Client: My target is a DUF2691 domain-containing protein from Sporomusaceae: MYRGIRFQIPNEYGKFIAGILEPIDCVNFEWRVDFHTEIWKSVNGKLGEELFPDSVIKGADFFDLINSNTYYLIFANIQAYPEGSTSQSRIHKYEDFIASECQIIMLVADSSYVDVYCKEPLLIEKMHENAKSKGFESLKYIDENDSRTGIFV

My starting design is a 67-residue minibinder: QDPIEKIVDRMEQYMKDPEYAGEAYVMLQRLLKRLIKMKYNPEIIKRAEEVLAEFENSPLGKAVLNQ

This is the structural model for those sequences.
């Protein structure tokens, strides 16, 4: 059983969140940005201000931020919750994710290494096809033999 | 202030909180390796090295890293 996908993105400024999440109807979720997230807008070819102004972001605002800006991903832990979710528990490991209301987690390490965990199997397939079509490198599925432990970093 | 220096400062603050300290330590180590490889501003590299070393020698750091 697949848990998600893993791949690499170029270490550069861009709109990679929008590219990765293109199959997702982002406006239908509430997005949460964990303290692991360091994503900065490009301003005149340099790092400017942080991309996300808050730790909890409405889907429409999230969509606008990831599509209207160019940014640099250093670290990311970005989570999609159903609208109206009241869950406040931190997700430290895969079992916490499964027990939570969170539907999607996108993790980025070192500006290049991306994991996307997702509960919906058909959505995993759509994200895999999207990543393949965009030419993201080292694309593979994450299954139950995933060696990642702890905080998803 | 340099955005990378802001990140280092934020990780230092998280290293004072037992709930987040271990995660912040790993994140700063990863960031530092990258800053050295890209030959980033040496004052900021030194700052990051000092933050890591101070934590490693602190009571909290010893407790976290020996777990």
């Amino acid at each position: 059983m697949y848990r998600g996908i893993r791949f690499q993105i170029p270490n550069e400024y861009g709109k990679f969140i929008a590219g990765i999440l293109e199959p997702i109807d982002c406006v239908n979720f509430e997005w949460r940005v964990d303290f692991h997230t360091e994503i900065w807008k490009s301003v005149n070819g340099k790092l400017g201000e942080e991309l996300f102004p808050d730790s909890v972001i409405k889907g429409a605002d999230f969509f606008d931020l990831i599509n209207s800006n160019t940014y640099y991903l250093i670290f990311a832990n970005i989570q999609a919750y159903p609208e109206g979710s009241t869950s406040q528990s931190r997700i430290h490991k895969y079992e916490d994710f499964i027990a939570s209301e969170c539907q999607i987690i996108m993790l980025v390490a070192d500006s290049s290494y991306v994991d996307v965990y997702c509960k919906e199997p058909l959505l995993i397939e759509k994200m895999h096809e999207n990543a393949k079509s965009k030419g993201f490198e080292s694309l593979k599925y994450i299954d139950e033999n995933d060696s990642r432990t702890g905080i998803f970093v | 202030q340099d955005p990378i220096e802001k990140i280092v400062d934020r990780m230092e603050q998280y290293m004072k909180d037992p709930e987040y300290a271990g995660e912040a330590y790993v994140m700063l180590q990863r960031l530092l390796k990258r800053l050295i490889k890209m030959k980033y501003n040496p004052e900021i590299i030194k700052r990051a090295e000092e933050v890591l070393a101070e934590f490693e020698n602190s009571p909290l750091g010893k407790a976290v890293l020996n777990q």

How does it sit?

Consultant: Two helices meet the target. On the first, binder P3, K6 and I7 lie against target W40, while R10 pairs with target E38 and E50. On the second, M27 and L31 cover target F75, and E23 and R30 form salt bridges with target R90 and D110. These structures, like every gain, loss and tie, are computed estimates, not measurements.

Client: Binder R34 hydrogen-bonds to target N11, Y72 and S111. Does R34L make a better or worse binder?

Consultant: A better one, as predicted. Leucine only grazes those residues and target I74 and D110, so contacts don't explain the gain. This variant becomes the template, the design that subsequent substitutions build on.

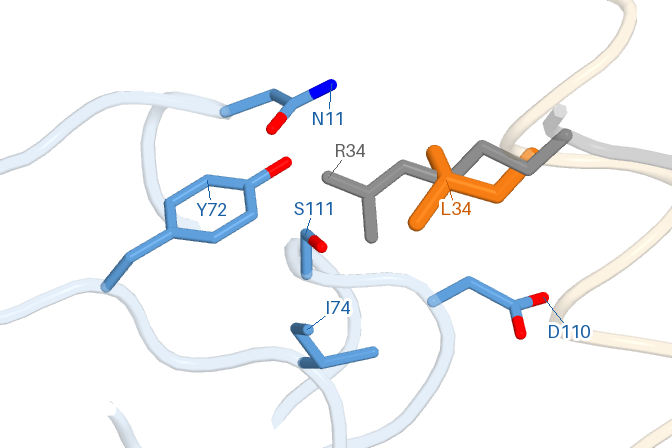
R34L, old side chain gray and new orange, with target N11, Y72 and S111 in blue. These views use one predicted model apiece and draw its polar contacts as dashes; the description keeps to bonds found in a majority of the models.

Client: Binder I7 touches target E38 and W40; R30 meets target F75 and D110. True or false: I7V with R30V boosts affinity.

Consultant: False; predicted affinity falls, and the template stands. Both valines keep those neighbours, but the D110 salt bridge goes. Shorter side chains may fill the interface less well.

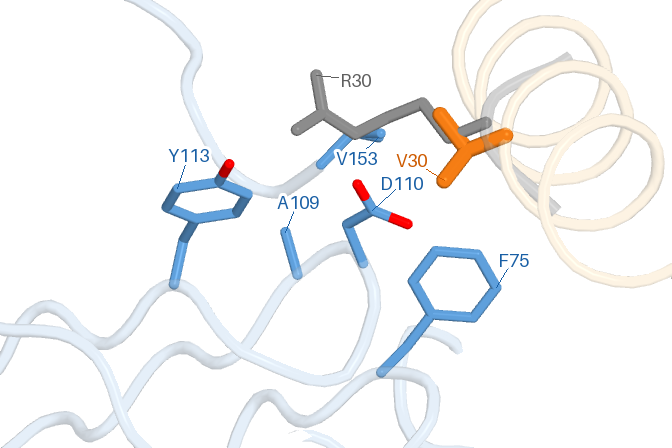
R30V beside target F75 and D110.

Client: Near I7, binder M11 grazes target E38. After I7N and M11K, how well does it bind?

Consultant: Far less well, by prediction. The pose shifts, with N7 hydrogen-bonding to target E38 and E50, and K11 pairing with E38. Those bonds may not repay the cost of taking polar groups out of water.

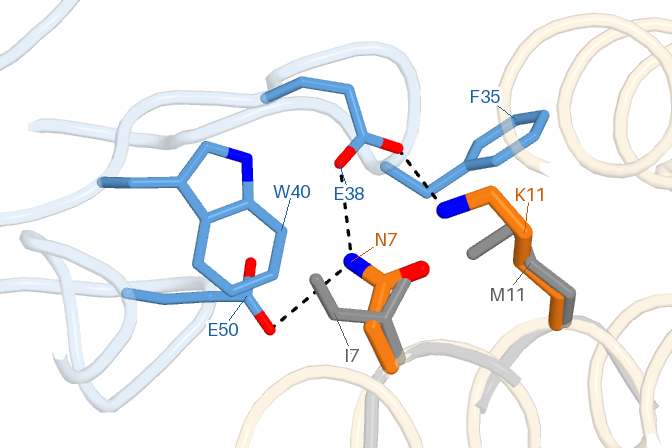
I7N and M11K near target E38, W40 and E50, with the old binder laid onto the new pose.

Client: Binder I4 rests on target L47. Would I4W, with M11F beside target E38, be an upgrade?

Consultant: Yes, a predicted upgrade, and the new template. W4 spans target L47, Y72 and I74, while F11 meets target E38 and F75. Both rings plausibly bury more nonpolar surface, though their shares aren't separated.

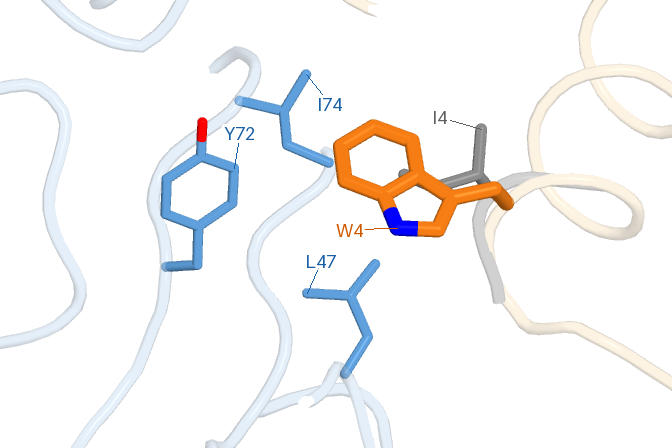
I4W beside target L47, Y72 and I74.

Client: Binder R10 pairs with target E38 and E50; Y14 touches target F35 and bonds to its backbone. Do R10I and Y14N disrupt association?

Consultant: Yes, modelled association suffers badly. N14 still touches F35, but the backbone bond and both salt bridges vanish, which probably explains the loss.

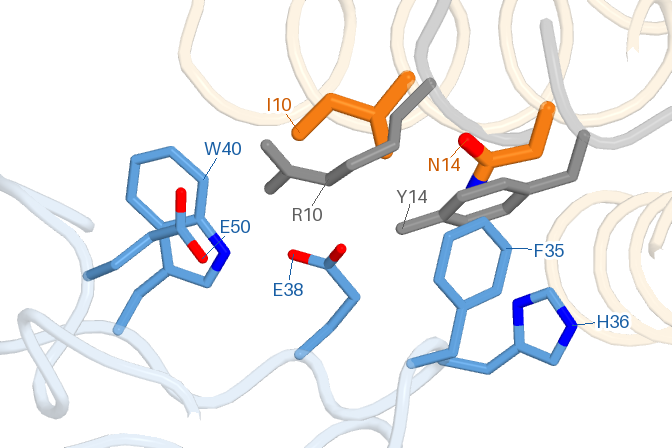
R10I and Y14N near target F35, E38 and E50.

Client: Is the binder better or worse with R10V alone, facing the same glutamates?

Consultant: Far worse, computationally. Valine scarcely reaches target E38 and forms neither salt bridge, suggesting this acidic patch needs a positive partner.

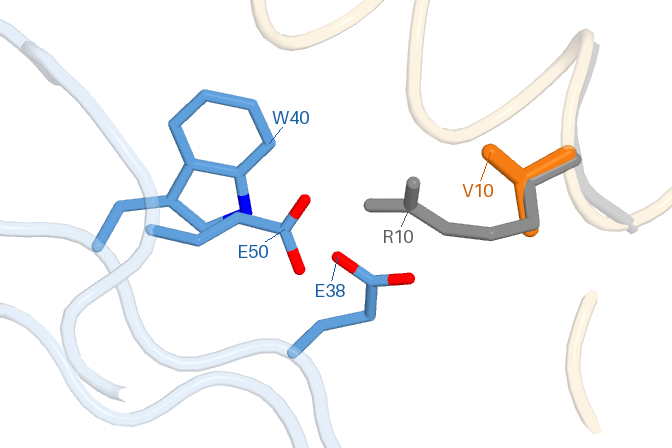
R10V near target E38, W40 and E50.

Client: Binder M27 contacts target H36, F75 and V153. True or false: M27L, with R10K at the acidic patch, raises affinity.

Consultant: True, predicted affinity rises, and both enter the template. K10 pairs with target E38 and bonds to the backbone of target F35 and T37. L27 keeps methionine's neighbours and adds F35. Either could help, and both conserve their position's chemistry.

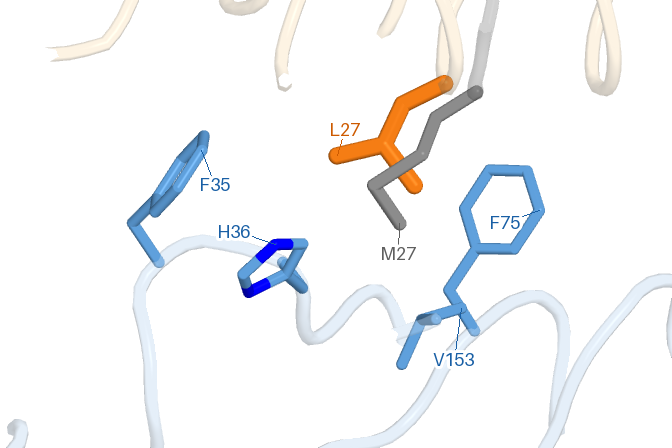
M27L among target F35, H36, F75 and V153.

Client: Binder R30 leans on target F75 and pairs with D110. How is binding after R30N?

Consultant: Expected to be about the same, so the template keeps arginine. N30 retains the F75 contact without the salt bridge, which suggests that bridge is dispensable here.

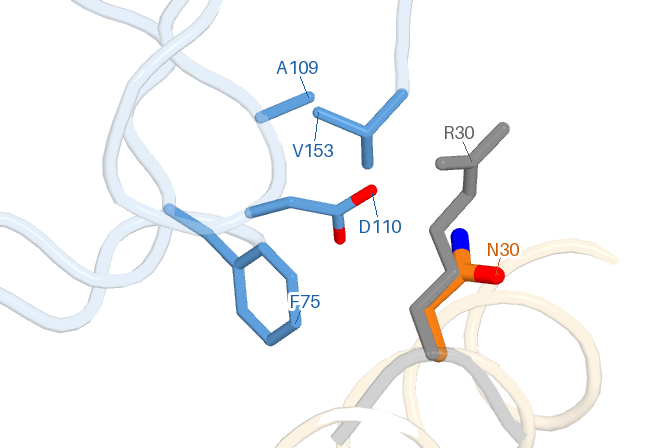
R30N near target F75 and D110.

Client: Binder E23 meets target F35, H36 and R90, while L27 and R30 share target F75. Would E23R, L27K and R30L be an upgrade?

Consultant: No, a large predicted downgrade. R23 loses the R90 salt bridge and moves to target F152, K27 bonds to target V153's backbone, and L30 skims target D110. Positive charge near R90 or against nonpolar F75 may be responsible.

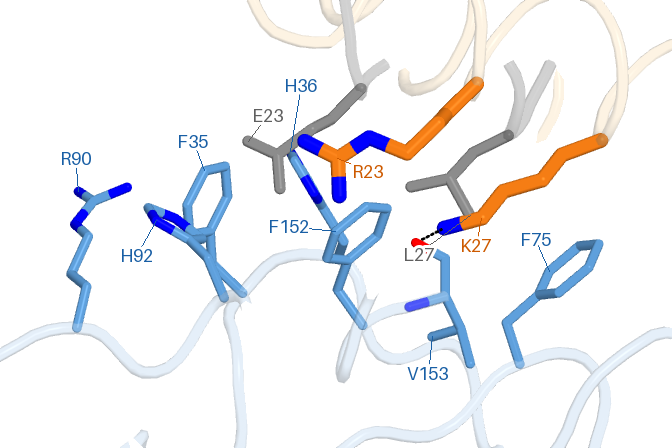
L27K and E23R near target F75, R90, F152 and V153.

Client: Binder Y14 and Y20 both touch target F35, and Y20 also reaches target R90. Do Y14W and Y20L disrupt association?

Consultant: Yes, predicted association weakens. W14 adds target H36, but L20 loses R90, and binder K10 trades its backbone bonds for target E50. The contacts don't single out a cause.

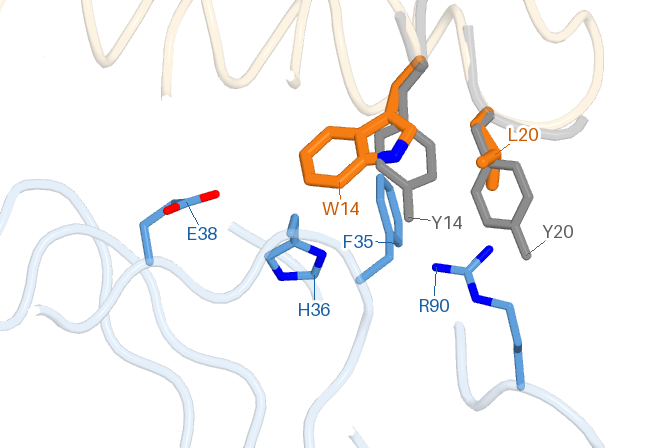
Y20L and Y14W near target F35, H36 and R90.

Client: With binder Y20 on target F35 and R90, and L27 also reaching F35, are Y20N and L27I better or worse?

Consultant: Far worse, by prediction. N20 keeps F35 and hydrogen-bonds to R90, while I27 loses F35. Isoleucine's branching near the backbone may fit poorly, but that substitution isn't isolated.

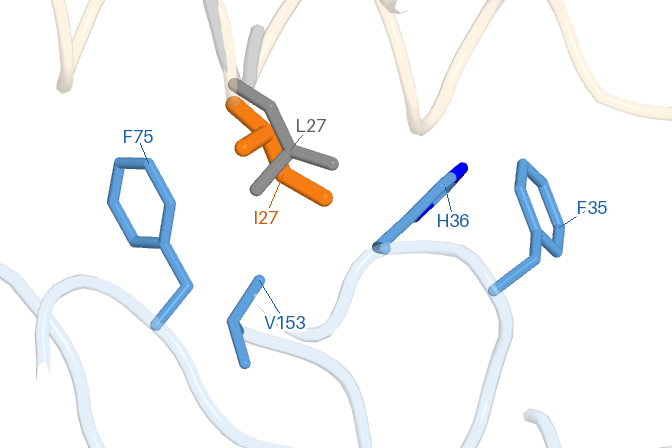
L27I among target F35, H36, F75 and V153.

Client: Binder I7 touches target E38 and W40, F11 target F75, and Y14 target F35. True or false: I7W, F11E and Y14W boost affinity.

Consultant: False; computed affinity drops sharply. The binder's placement is too uncertain to describe contacts. Crowding at position 7 or repulsion between binder E11 and target E38 are only guesses.

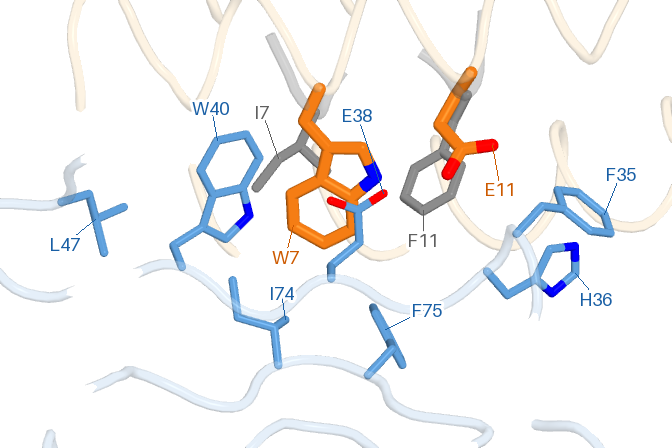
I7W and F11E with target E38, W40 and F75.

Client: How is binding after Y20W and R30Y, replacing the partners of target F35 and R90, and of target F75 and D110?

Consultant: Predicted to be weaker. W20 adds target H36, H92 and F152, but Y30 finds no lasting contact. Extra contacts at one position don't guarantee a better variant.

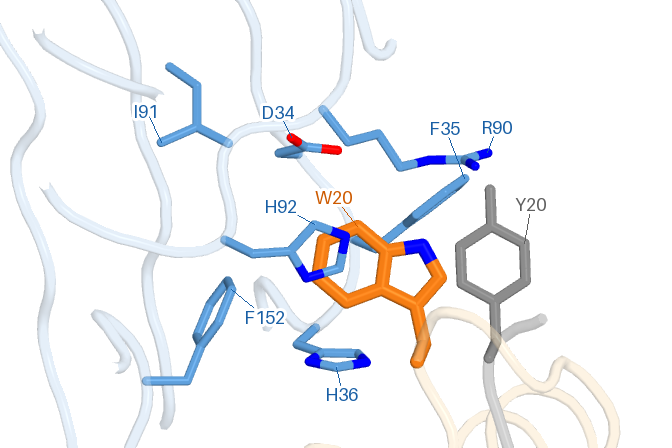
Y20W near target F35, R90, H92 and F152.

Client: Binder Q13 has no stable contact, Y20 touches target F35 and R90, and L34 skims target N11, I74 and S111. Would Q13G, Y20K and L34M be an upgrade?

Consultant: Yes, a modelled upgrade, and all three join the template. G13 stays out of contact, K20 keeps only F35, and M34 settles against target I74 and D110. Methionine's flexible reach may help, though it can't take sole credit.

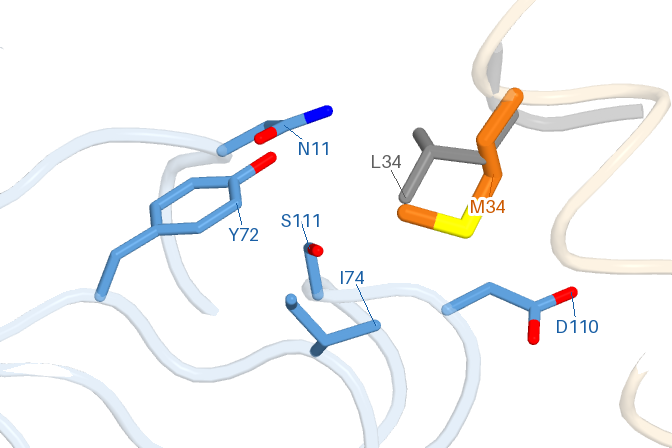
L34M near target I74, D110 and S111.

Client: Binder F11 now touches target H36, E38 and F75. Does F11H, with G13N and M34Q at the positions just changed, disrupt association?

Consultant: Yes, association is predicted to weaken. H11 only brushes E38 and F75, N13 finds no partner, and Q34 hydrogen-bonds to target Y72 and S111. Lost nonpolar packing probably outweighs those bonds.

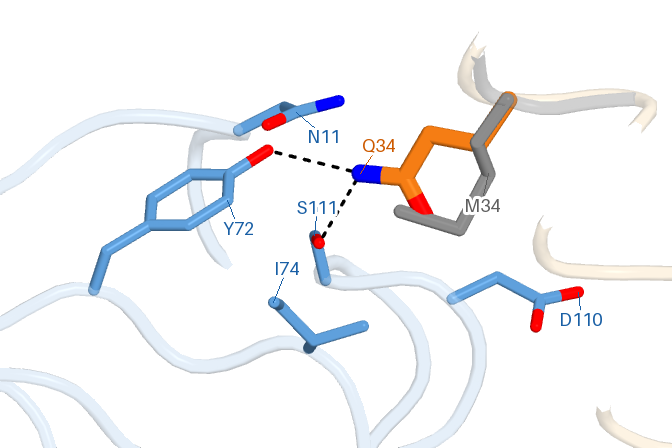
M34Q near target Y72, I74 and S111.

Client: Binder L27 contacts target H36, F75 and V153, and L31 shares F75. Do L27H and L31F make a better or worse binder?

Consultant: A worse one, as modelled. H27 adds a bond to V153's backbone and F31 adds target I74, so the contacts alone don't explain it. Burying polar histidine or fitting larger rings may be costly.

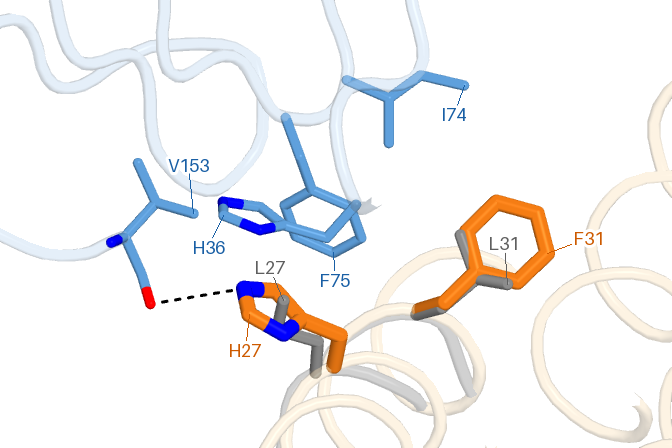
L27H and L31F near target I74, F75 and V153.

Client: Binder W4 spans target L47, Y72 and I74. True or false: W4I raises affinity.

Consultant: False; predicted affinity falls steeply. Isoleucine loses Y72 and hardly reaches the other two. This lone substitution suggests that tryptophan's broad ring matters in its own right.

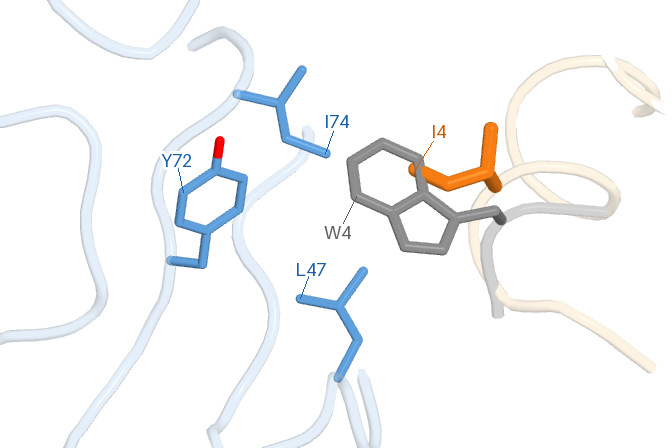
W4I beside target L47, Y72 and I74.

Client: Returning to the binder leucines on target F75, how is binding after L27Q and L31I?

Consultant: Expected to be much weaker. Both still touch F75, but Q27 loses target V153, binder F11 leaves F75, and R30's salt bridge breaks. A polar amide or altered branching may unsettle this nonpolar cluster.

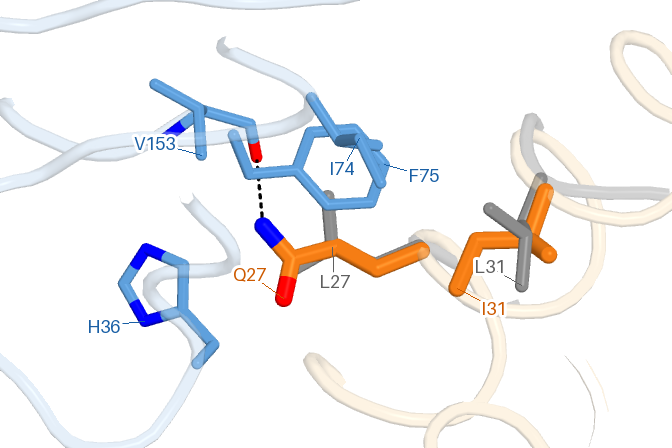
L27Q and L31I near target H36, F75 and V153.

Client: Binder W4 covers target L47, Y72 and I74; R30 engages target D110 and V153's backbone. Would W4Y and R30E be an upgrade?

Consultant: No, a large computed downgrade. Y4 loses Y72, and E30 rests on target F75 with its negative charge near D110. Reduced coverage and repulsion could both contribute.

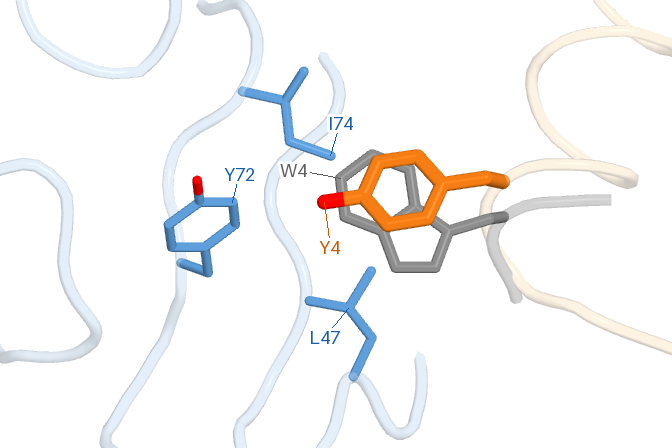
W4Y beside target L47, Y72 and I74.

Client: Which design comes out best?

Consultant: The template carrying I4W, R10K, M11F, Q13G, Y20K, M27L and R34M. It is predicted to bind far better than the start, with a confidently modelled interface: QDPWEKIVDKFEGYMKDPEKAGEAYVLLQRLLKMLIKMKYNPEIIKRAEEVLAEFENSPLGKAVLNQ

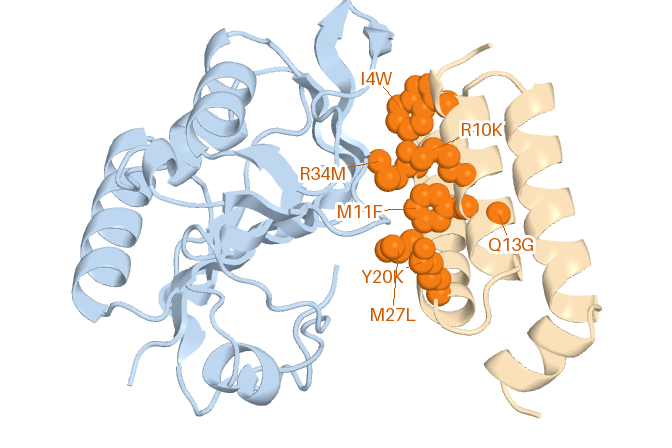
The final complex, target pale blue and binder pale orange, with side chains that differ from the start as orange spheres.

Client: What does this target want from a binder?

Consultant: On the first helix, the predictions favor tryptophan at 4 over target L47, Y72 and I74, and a positive side chain at 10 facing target E38 and E50. Single substitutions support both. Combined substitutions suggest keeping binder I7 on target W40, Y14 on target F35, E23 opposite target R90, and M34 against target I74, with nonpolar F11, L27 and L31 surrounding target F75.

Binder position 30 tolerates asparagine as well as arginine, but a negative charge beside target D110 looks risky. The predictions argue against shrinking position 4, removing the charge at 10, or putting polar side chains at 7, 11 and 27, even when they add hydrogen bonds.